# Antibody Fv design against a bacterial polymerase nucleotidyl transferase domain-containing protein

Target sequence: MPETKIIEVVKELNKIVKESYEGFIGSYLYGSQVKGTAHKESDIDIVLLFNSELTHRQERDLAGIIGNVEYKYDVFIDYHPYTMQQLKRNPFYYESVVEEGKYFDREAA

Starting Fv, numbered sequentially along each chain: VH: QVQLVQSGAEVAKPGTSVKLSCKASGYTFTNYLIQWVKQRPGQGLEWIGTINPRSGLIGYAQKFQGKATLTADKSSKTVYMHLSSLASEDSAVYYCAREPYRRPNRGDYWGQGTSVTVSS VL: DIVMTQSHLSMSTSLGDPVSITCKASQDIGYPLAWYQQKPGQSPRRLIYSRRNKYIGVPDRFTGSGAGTDFTFTISSVQAEDLAVYYCQQKFDLPFTFGGGTKLEIK

Co-folded model of the target and the binder:
């Protein structure tokens, strides 16, 4: 079960990304934060799911958004913008993210 | 404290098989993947395959389909690699390494390697 | 299969000099690229992962960079202990292929 603070971080991130990216579908929280196995220097592991690949400019803008959220909540966010097709290319990652992660659709704010 | 301890060196005749082991300790075995990597003398690293001990999902490089078989035993926290129909090109050092599954790449842990020598 | 090409099999450099090792993917692999170091007689060790060029407990002089298909591992000031073979590996798509390796030699 993810910690309440972590859920707040993901929901605020979804809200900001939704407003900036029409192709945003939702996000997956995965890794130790989902299973309650977080370590002392715990990262927040997030896949941001898009309907198409981001351009370099869009990726740069996304990094800025992530940085602002990291600063606001004093957390580190290890994020990856992907399409579902990209996730499916690595079945181990798909398993970890999609099957065992927690999904927050674009309206989960 | 995290350790991957591999089985000892093998000397085998062509056409036979060997089963290598990689015993994990110091962490929750089912929270991480194990990859296997081959290195022939004086050559680079080759990815053989990866196993998820939790789900049983396995991926192999095409080159190693039918040559290598990965299994995991949760009770002994051990991953095995069975190499069949040994030939001279199978002579190599074989490494197991822990891979992130539920966390990105925070700790890097490798076994010490197992030398396999195929000789007539 | 995605082919990872390290164009230099070996490179010679002097202590204190910068060095850059390149890795080229046969197609766009996005973000999951790792760099490994293998010192003589030792198991490999992961140095760099992720498109964010993040270190895993390694010296500040080691950095990774790149975009699309072209990736670079840089040592800003080479030390004697950096004598090793360096490999890239992609984990975007099965099989998770390694580059051929680049041996760093110190003059």
């Amino acid at each position: 079960m993810p910690e309440t603070k972590i859920i707040e971080v993901v929901k605020e991130l979804n809200k900001i990304v939704k407003e900036s990216y029409e192709g945003f579908i939702g996000s997956y929280l995965y890794g130790s934060q989902v299973k309650g196995t977080a370590h002392k220097e715990s990262d927040i592991d997030i896949v941001l799911l898009f309907n198409s690949e981001l351009t370099h400019r869009q990726e740069r803008d996304l990094a800025g958004i992530i940085g602002n959220v990291e600063y606001k909540y004093d957390v580190f966010i290890d994020y990856h913008p992907y399409t579902m097709q990209q996730l499916k290319r690595n079945p181990f990652y798909y398993e970890s993210v999609v099957e065992e992660g927690k999904y927050f659709d674009r309206e989960a704010a | 404290q995290v350790q991957l301890v591999q089985s000892g060196a093998e000397v085998a005749k062509p056409g036979t098989s060997v089963k290598l082991s990689c015993k994990a300790s110091g962490y929750t075995f089912t929270n991480y993947l194990i990859q296997w990597v081959k290195q022939r003398p004086g050559q680079g690293l080759e990815w053989i395959g990866t196993i998820n001990p939790r789900s049983g999902l396995i991926g192999y490089a095409q080159k190693f389909q039918g040559k290598a078989t990965l299994t995991a035993d949760k009770s002994s926290k051990t991953v095995y690699m069975h190499l069949s129909s040994l030939a001279s090109e199978d002579s190599a050092v074989y490494y197991c390494a822990r891979e992130p599954y539920r966390r990105p790449n925070r700790g890097d842990y490798w076994g010490q390697g197992t030398s396999v020598t195929v000789s007539s | 299969d995605i082919v990872m090409t390290q164009s230099h099999l070996s490179m010679s450099t002097s202590l204190g000099d910068p060095v850059s090792i390149t890795c080229k993917a046969s197609q766009d692999i996005g973000y999951p690229l790792a760099w490994y170091q293998q010192k003589p007689g030792q198991s490999p060790r992961r140095l760099i992962y992720s498109r964010r060029n993040k270190y895993i407990g390694v010296p500040d002089r080691f950095t990774g960079s790149g975009a699309g298909t072209d990736f670079t591992f840089t040592i800003s000031s080479v030390q004697a202990e950096d004598l090793a073979v360096y490999y890239c590996q992609q984990k975007f798509d099965l099989p998770f292929t390694f580059g051929g390796g680049t041996k760093l030699e110190i003059k």

Every structure and binding effect here is a computed prediction, with no experimental measurement behind it.

## The VH loops and target R89

Relative to the starting design, VH G59->V/Y101->N makes a poorer predicted binder. V59 in CDR-H2 settles against target F92, which glycine only grazes. In CDR-H3, however, Y101 packs on target E95 and S96 and hydrogen-bonds to S96 and E100, while asparagine holds no steady contact. Either that loss or crowding by valine could be responsible.

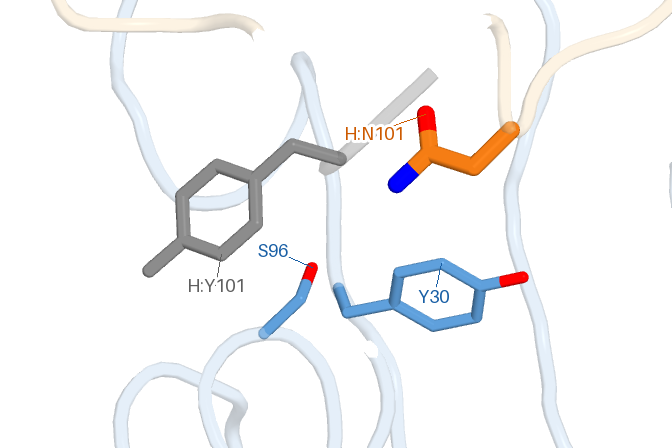
VH Y101->N near target Y30 and S96, with the old binder overlaid on the new pose: old side chain gray, new orange, target residues blue. Here and below, any dashes link polar atoms that lie close in one sampled model; a bond that most other predictions lack is treated as absent in the text.

Modelling places VH R102->G/VL D93->S above the starting design, and this mutant becomes the incumbent. Glycine gives up R102's salt bridge to target E100 but also removes a positive charge near target K35. In CDR-L3, S93 keeps the packing on target R89 and adds a hydrogen bond, while VL L94 gains a backbone bond to the same residue. Charge relief and better pairing may both contribute.

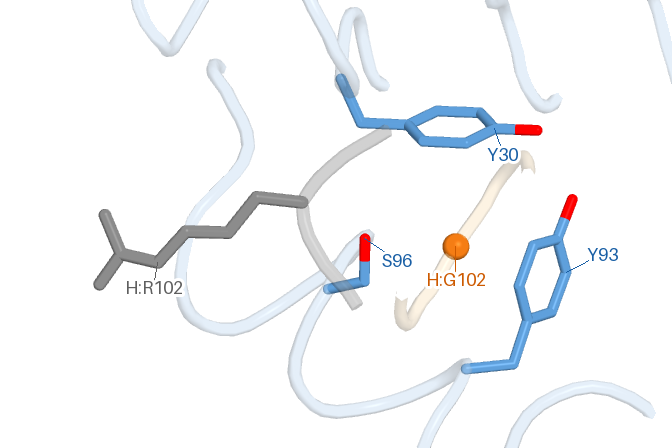
VH R102->G near target Y30, Y93 and S96, with the old binder overlaid on the new pose.

VH T50->F/VL S93->D weakens predicted binding sharply. No reliable pose emerges, so the new contacts are unknown. In the incumbent, T50 lies against target F92 and S93 bonds to target R89. Since the starting design accommodates D93, the bulky phenylalanine is the likelier culprit, though it is not tested alone.

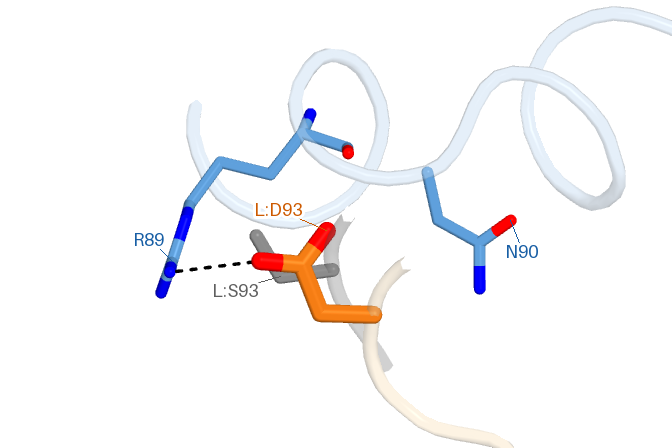
VL S93->D with target R89 and N90.

The VH I58->M/VL S93->Y mutant's modelled grip is looser than the incumbent's. Either residue at VH 58 only brushes target F92. Y93 still packs on target R89 but lacks serine's hydrogen bond, and neighbouring VL F92 loses its packing there, suggesting that a large ring fits poorly.

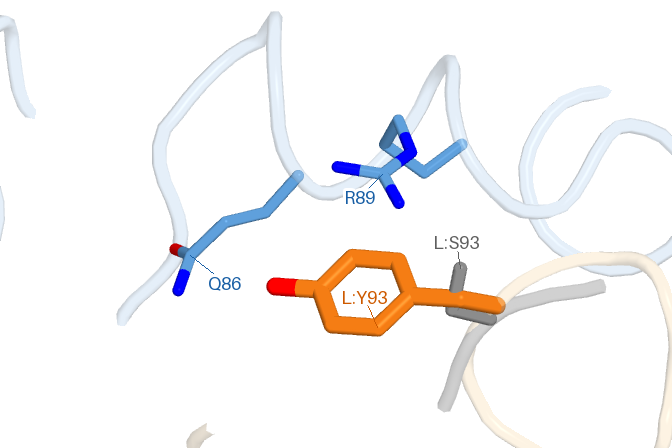
VL S93->Y with target Q86 and R89.

## CDR-L1 and the CDR3 loops

Following VH P104->R/VL G30->M, the target is expected to be bound better, and both swaps carry forward. Neither original residue has a steady contact. R104 now packs on target D43 and forms a salt bridge with it, while M30 in CDR-L1 lies on target Y82 and Q86. These longer side chains plausibly extend the interface enough to outweigh VH Y101's lost packing on target K35.

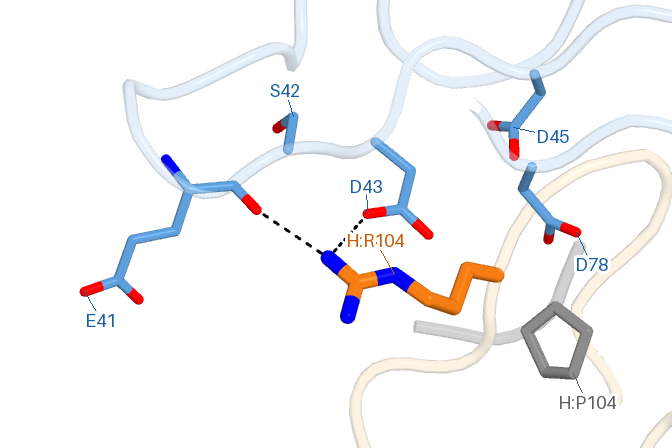
VH P104->R with target E41, S42, D43, D45 and D78.

Relative to the incumbent, VL F92->P/F96->L makes a far poorer predicted binder. VL F92 packs on target Q86 and R89, and VL F96 on target N90 and F92; their replacements make only glancing contact. VL S93 also loses its bond to target R89. New hydrogen bonds elsewhere apparently cannot replace the two rings, and proline may also distort the loop.

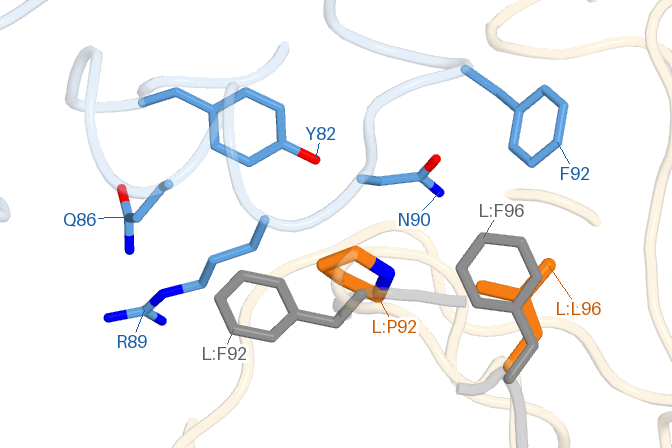
VL F92->P/F96->L with target Y82, Q86, R89, N90 and F92.

The calculations place VL P32->N/L94->V about level with the incumbent, which stays. N32 hydrogen-bonds to target Y82, which proline hardly reaches. V94 keeps the backbone bond to target R89 and the packing on P91, and adds target F92. Packing lost at VH N52, VL M30 and VL Y31 may cancel these gains.

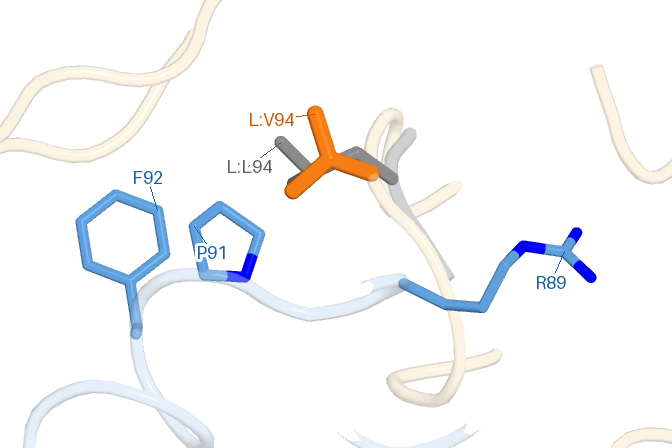
VL L94->V with target R89, P91 and F92.

VL S93->A/F96->S weakens binding in the model. Alanine packs on target R89 but has no hydroxyl to bond with it, and S96 loses the phenyl ring's hold on target N90 and F92. VL L94 picks up packing on target F92, seemingly too little to compensate.

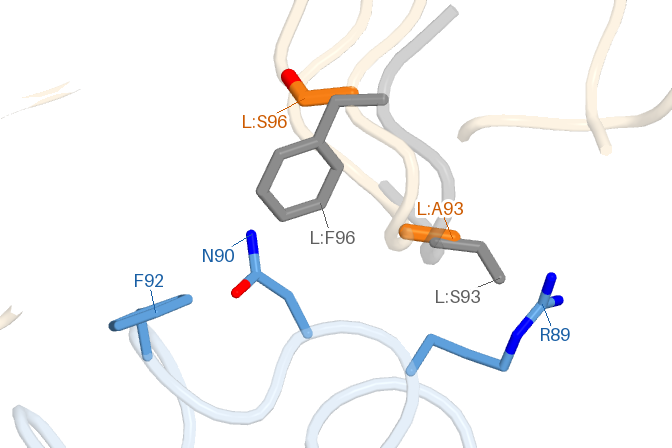
VL S93->A/F96->S with target R89, N90 and F92.

The VH Y101->S/VL K91->S mutant's predicted grip is tighter, making it the new incumbent. S101 gives up packing on target S96 and E100 and only skims K35, while VL S91 retains lysine's backbone bond to target N90. The gain appears nearby: VH R103 packs on target D43 and D78 and salt-bridges D43, as VH R104 loses its packing there. CDR-H3 may be settling differently. Y101 is thus dispensable here, so its lost contacts alone may not explain the earlier asparagine mutant.

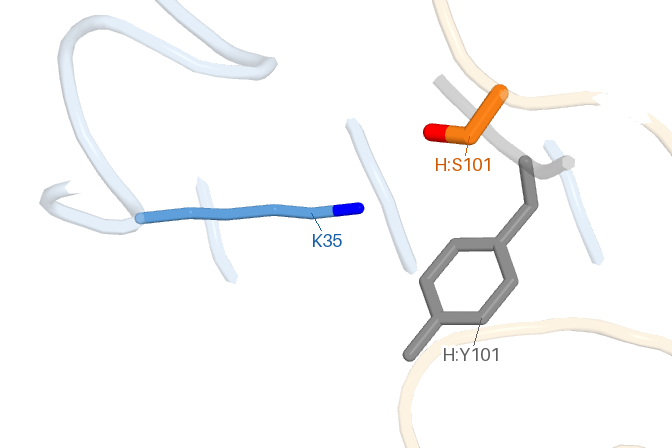
VH Y101->S near target K35, with the old binder overlaid on the new pose.

## Around target F92 and Y82

Following VH I51->V/N52->R, the target is predicted to be bound about as well as by the incumbent, which is retained. Position 51 remains marginal to target F92. R52 keeps the packing on that ring and trades asparagine's hydrogen bond to target E95 for salt bridges with E95 and E100. The cost of ordering and desolvating arginine may offset them.

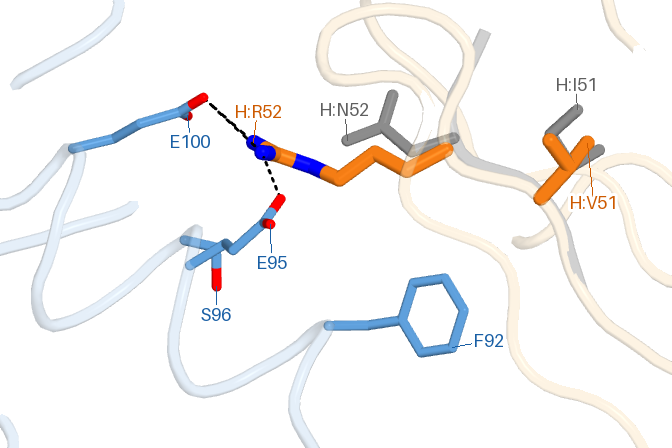
VH I51->V/N52->R with target F92, E95, S96 and E100.

Against the incumbent, VH L33->W/L57->V makes a much poorer modelled binder. W33 in CDR-H1 keeps target F92 and reaches Y93. But where L57 spans target P91, F92 and E95, the shorter valine covers only F92. VH R103 also loses its salt bridge to target D43, and VL Q27 its bond to target R89, hinting at a wider shift.

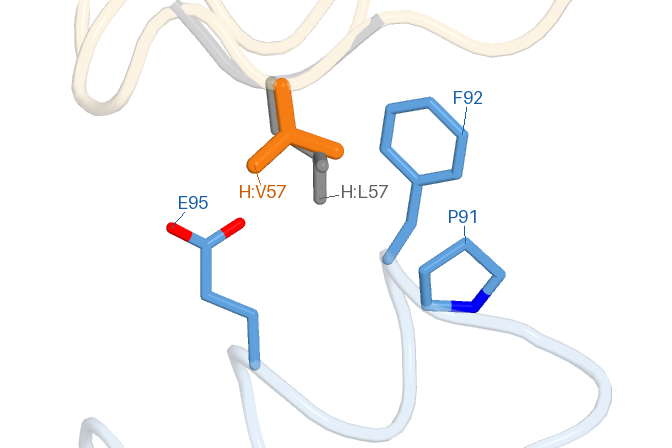
VH L57->V with target P91, F92 and E95.

Prediction puts VL Y31->S/P32->N below the incumbent. Y31 lies across target H80, P81 and Y82, whereas serine has no lasting contact, and the packing of VL M30 and VL F92 thins too. N32 again bonds to target Y82, as in the earlier neutral mutant, so suspicion falls on the missing tyrosine.

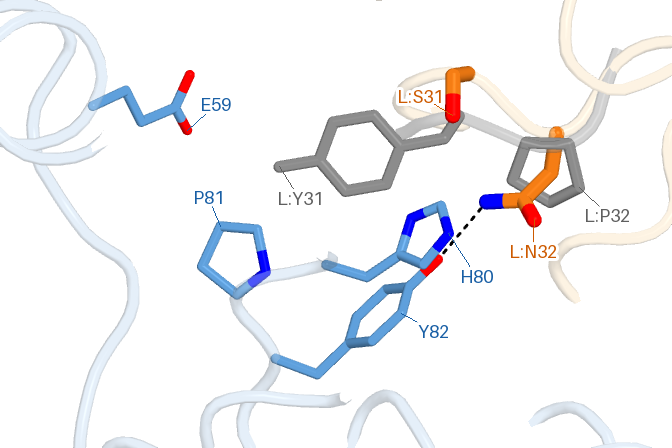
VL Y31->S/P32->N with target E59, H80, P81 and Y82.

VH L57->V/VL L94->F greatly weakens computed binding. V57 packs on target F92 and E95, and F94 keeps the backbone bond to target R89, but neither retains its leucine's packing on target P91. Uncovering that nonpolar ring from both chains is a plausible cause.

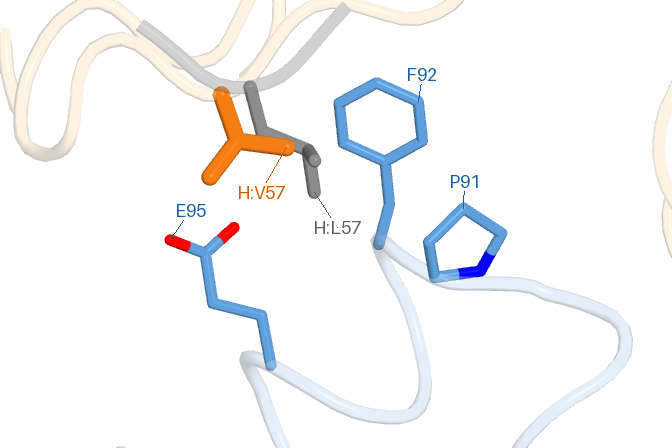
VH L57->V with target P91, F92 and E95.

The VH R54->T/L57->P mutant's expected grip is far looser, and the model finds no trustworthy pose. Threonine cannot reproduce R54's salt bridge to target E100. Proline lacks leucine's reach across target P91, F92 and E95 and may reshape CDR-H2. The two effects cannot be separated.

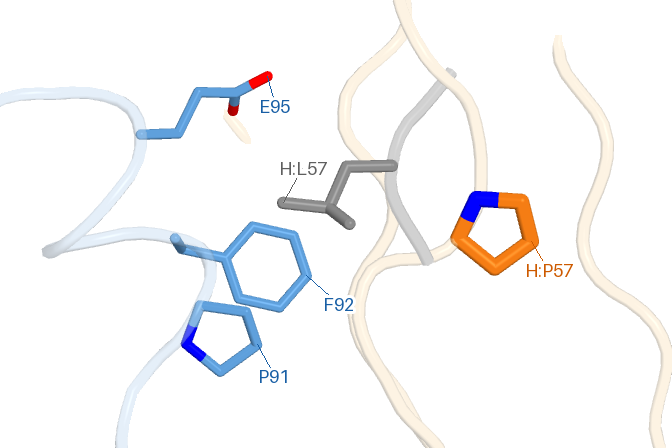
VH L57->P with target P91, F92 and E95, the mutant overlaid on the earlier design's pose.

## The VL aromatics and the target's aspartates

Following VL Y31->K/F92->V, the target is predicted to be bound worse. K31 packs on target H80 and hydrogen-bonds to it and to the Y79 backbone, but abandons P81 and Y82. V92 keeps target R89 while losing Y82 and Q86, and the bonds from VL S93 and L94 to target R89 disappear. New polar contacts seem a poor exchange for broad aromatic packing.

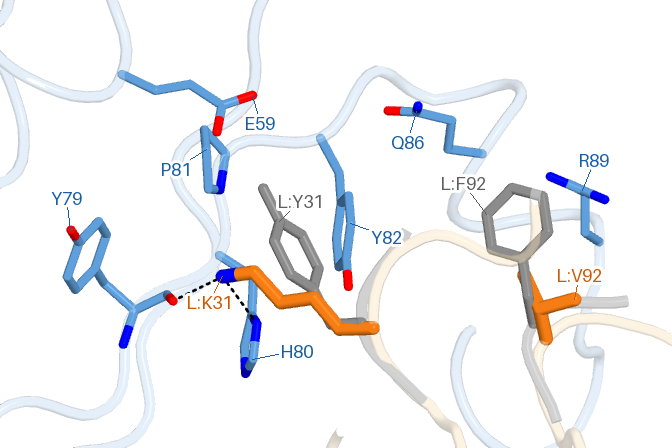
VL Y31->K/F92->V with target E59, Y79, H80, P81, Y82, Q86 and R89.

Relative to the incumbent, VL F92->H/F96->M gives a poorer predicted binder. H92 packs on and bonds to target R89 but leaves Y82 and Q86, while M96 keeps target F92 and loses N90. VL Q27, S93 and L94 all lose their hydrogen bonds to target R89, suggesting that the phenylalanines help position this network.

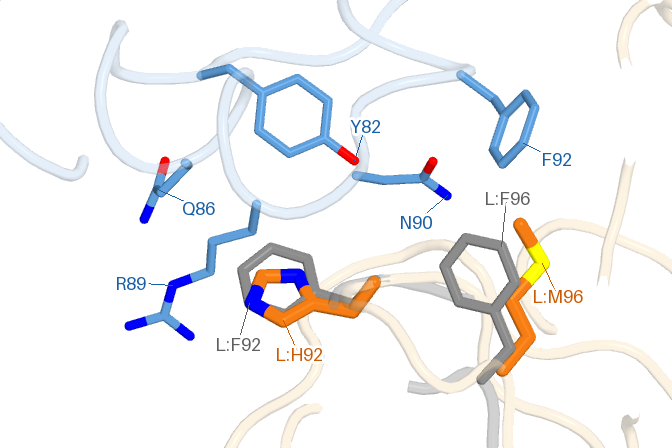
VL F92->H/F96->M with target Y82, Q86, R89, N90 and F92.

Modelling ranks VH R103->K/VL S93->R far below the incumbent. K103 still packs on target D43 and D78, with salt bridges to D45 and D78 instead of D43. R93 packs on target R89 but replaces a hydrogen bond with like charges side by side, and VL Q27's bond there is lost too. Repulsion is the more obvious explanation, though lysine may contribute.

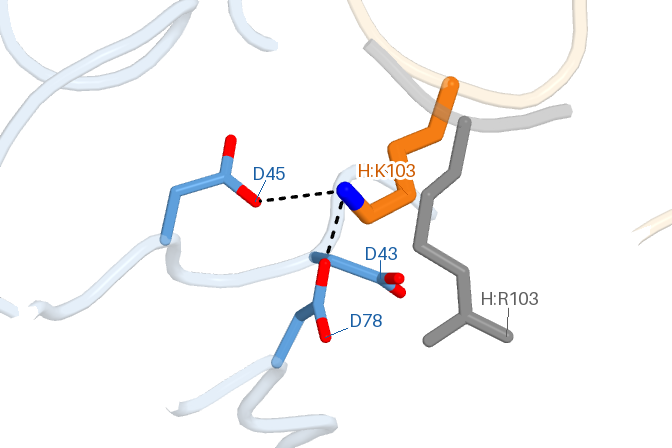
VH R103->K with target D43, D45 and D78.

## What the target wants

The best design carries VH Y101->S/R102->G/P104->R and VL G30->M/K91->S/D93->S. It is predicted to bind far better than the start, with a confidently modelled interface.

Final sequence: VH: QVQLVQSGAEVAKPGTSVKLSCKASGYTFTNYLIQWVKQRPGQGLEWIGTINPRSGLIGYAQKFQGKATLTADKSSKTVYMHLSSLASEDSAVYYCAREPSGRRNRGDYWGQGTSVTVSS VL: DIVMTQSHLSMSTSLGDPVSITCKASQDIMYPLAWYQQKPGQSPRRLIYSRRNKYIGVPDRFTGSGAGTDFTFTISSVQAEDLAVYYCQQSFSLPFTFGGGTKLEIK

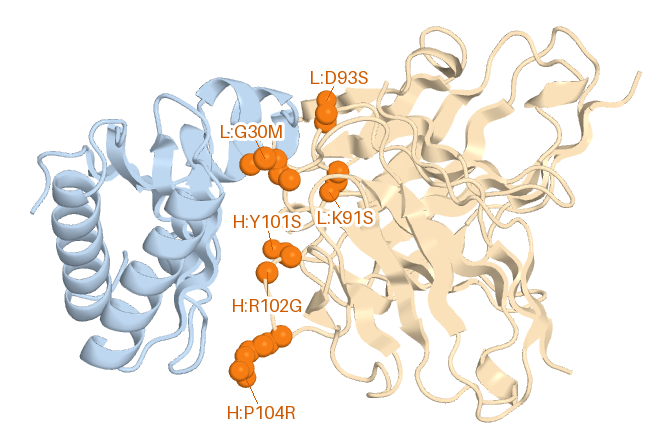
The final complex, with the target pale blue, the binder pale orange and side chains that differ from the start as orange spheres.

The predictions favor close, largely nonpolar packing around target P91 and F92, supplied by VH L33, T50 and L57 and VL L94 and F96. Leucine's reach at VH 57 appears especially useful. Beside this patch, target E95 takes hydrogen bonds from VH N52 and S55, and target E100 a salt bridge from VH R54.

Along target H80 to Y82, Q86 and R89, they favor aromatic rings at VL 31 and 92, with methionine at VL 30. Target R89 is best served by a small hydroxyl at VL 93, supported by VL Q27 and the VL L94 backbone. In CDR-H3, they favor small residues at VH 101 and 102, followed by arginines, with R103 meeting target D43 and D78.

They disfavor positive charge beside target R89 or K35, replacing the VL aromatics, shortening VH L57, and large rings at VH 33 and 50 or VL 93 and 94. Every swap was tested with a partner, so these preferences remain inferences about individual positions.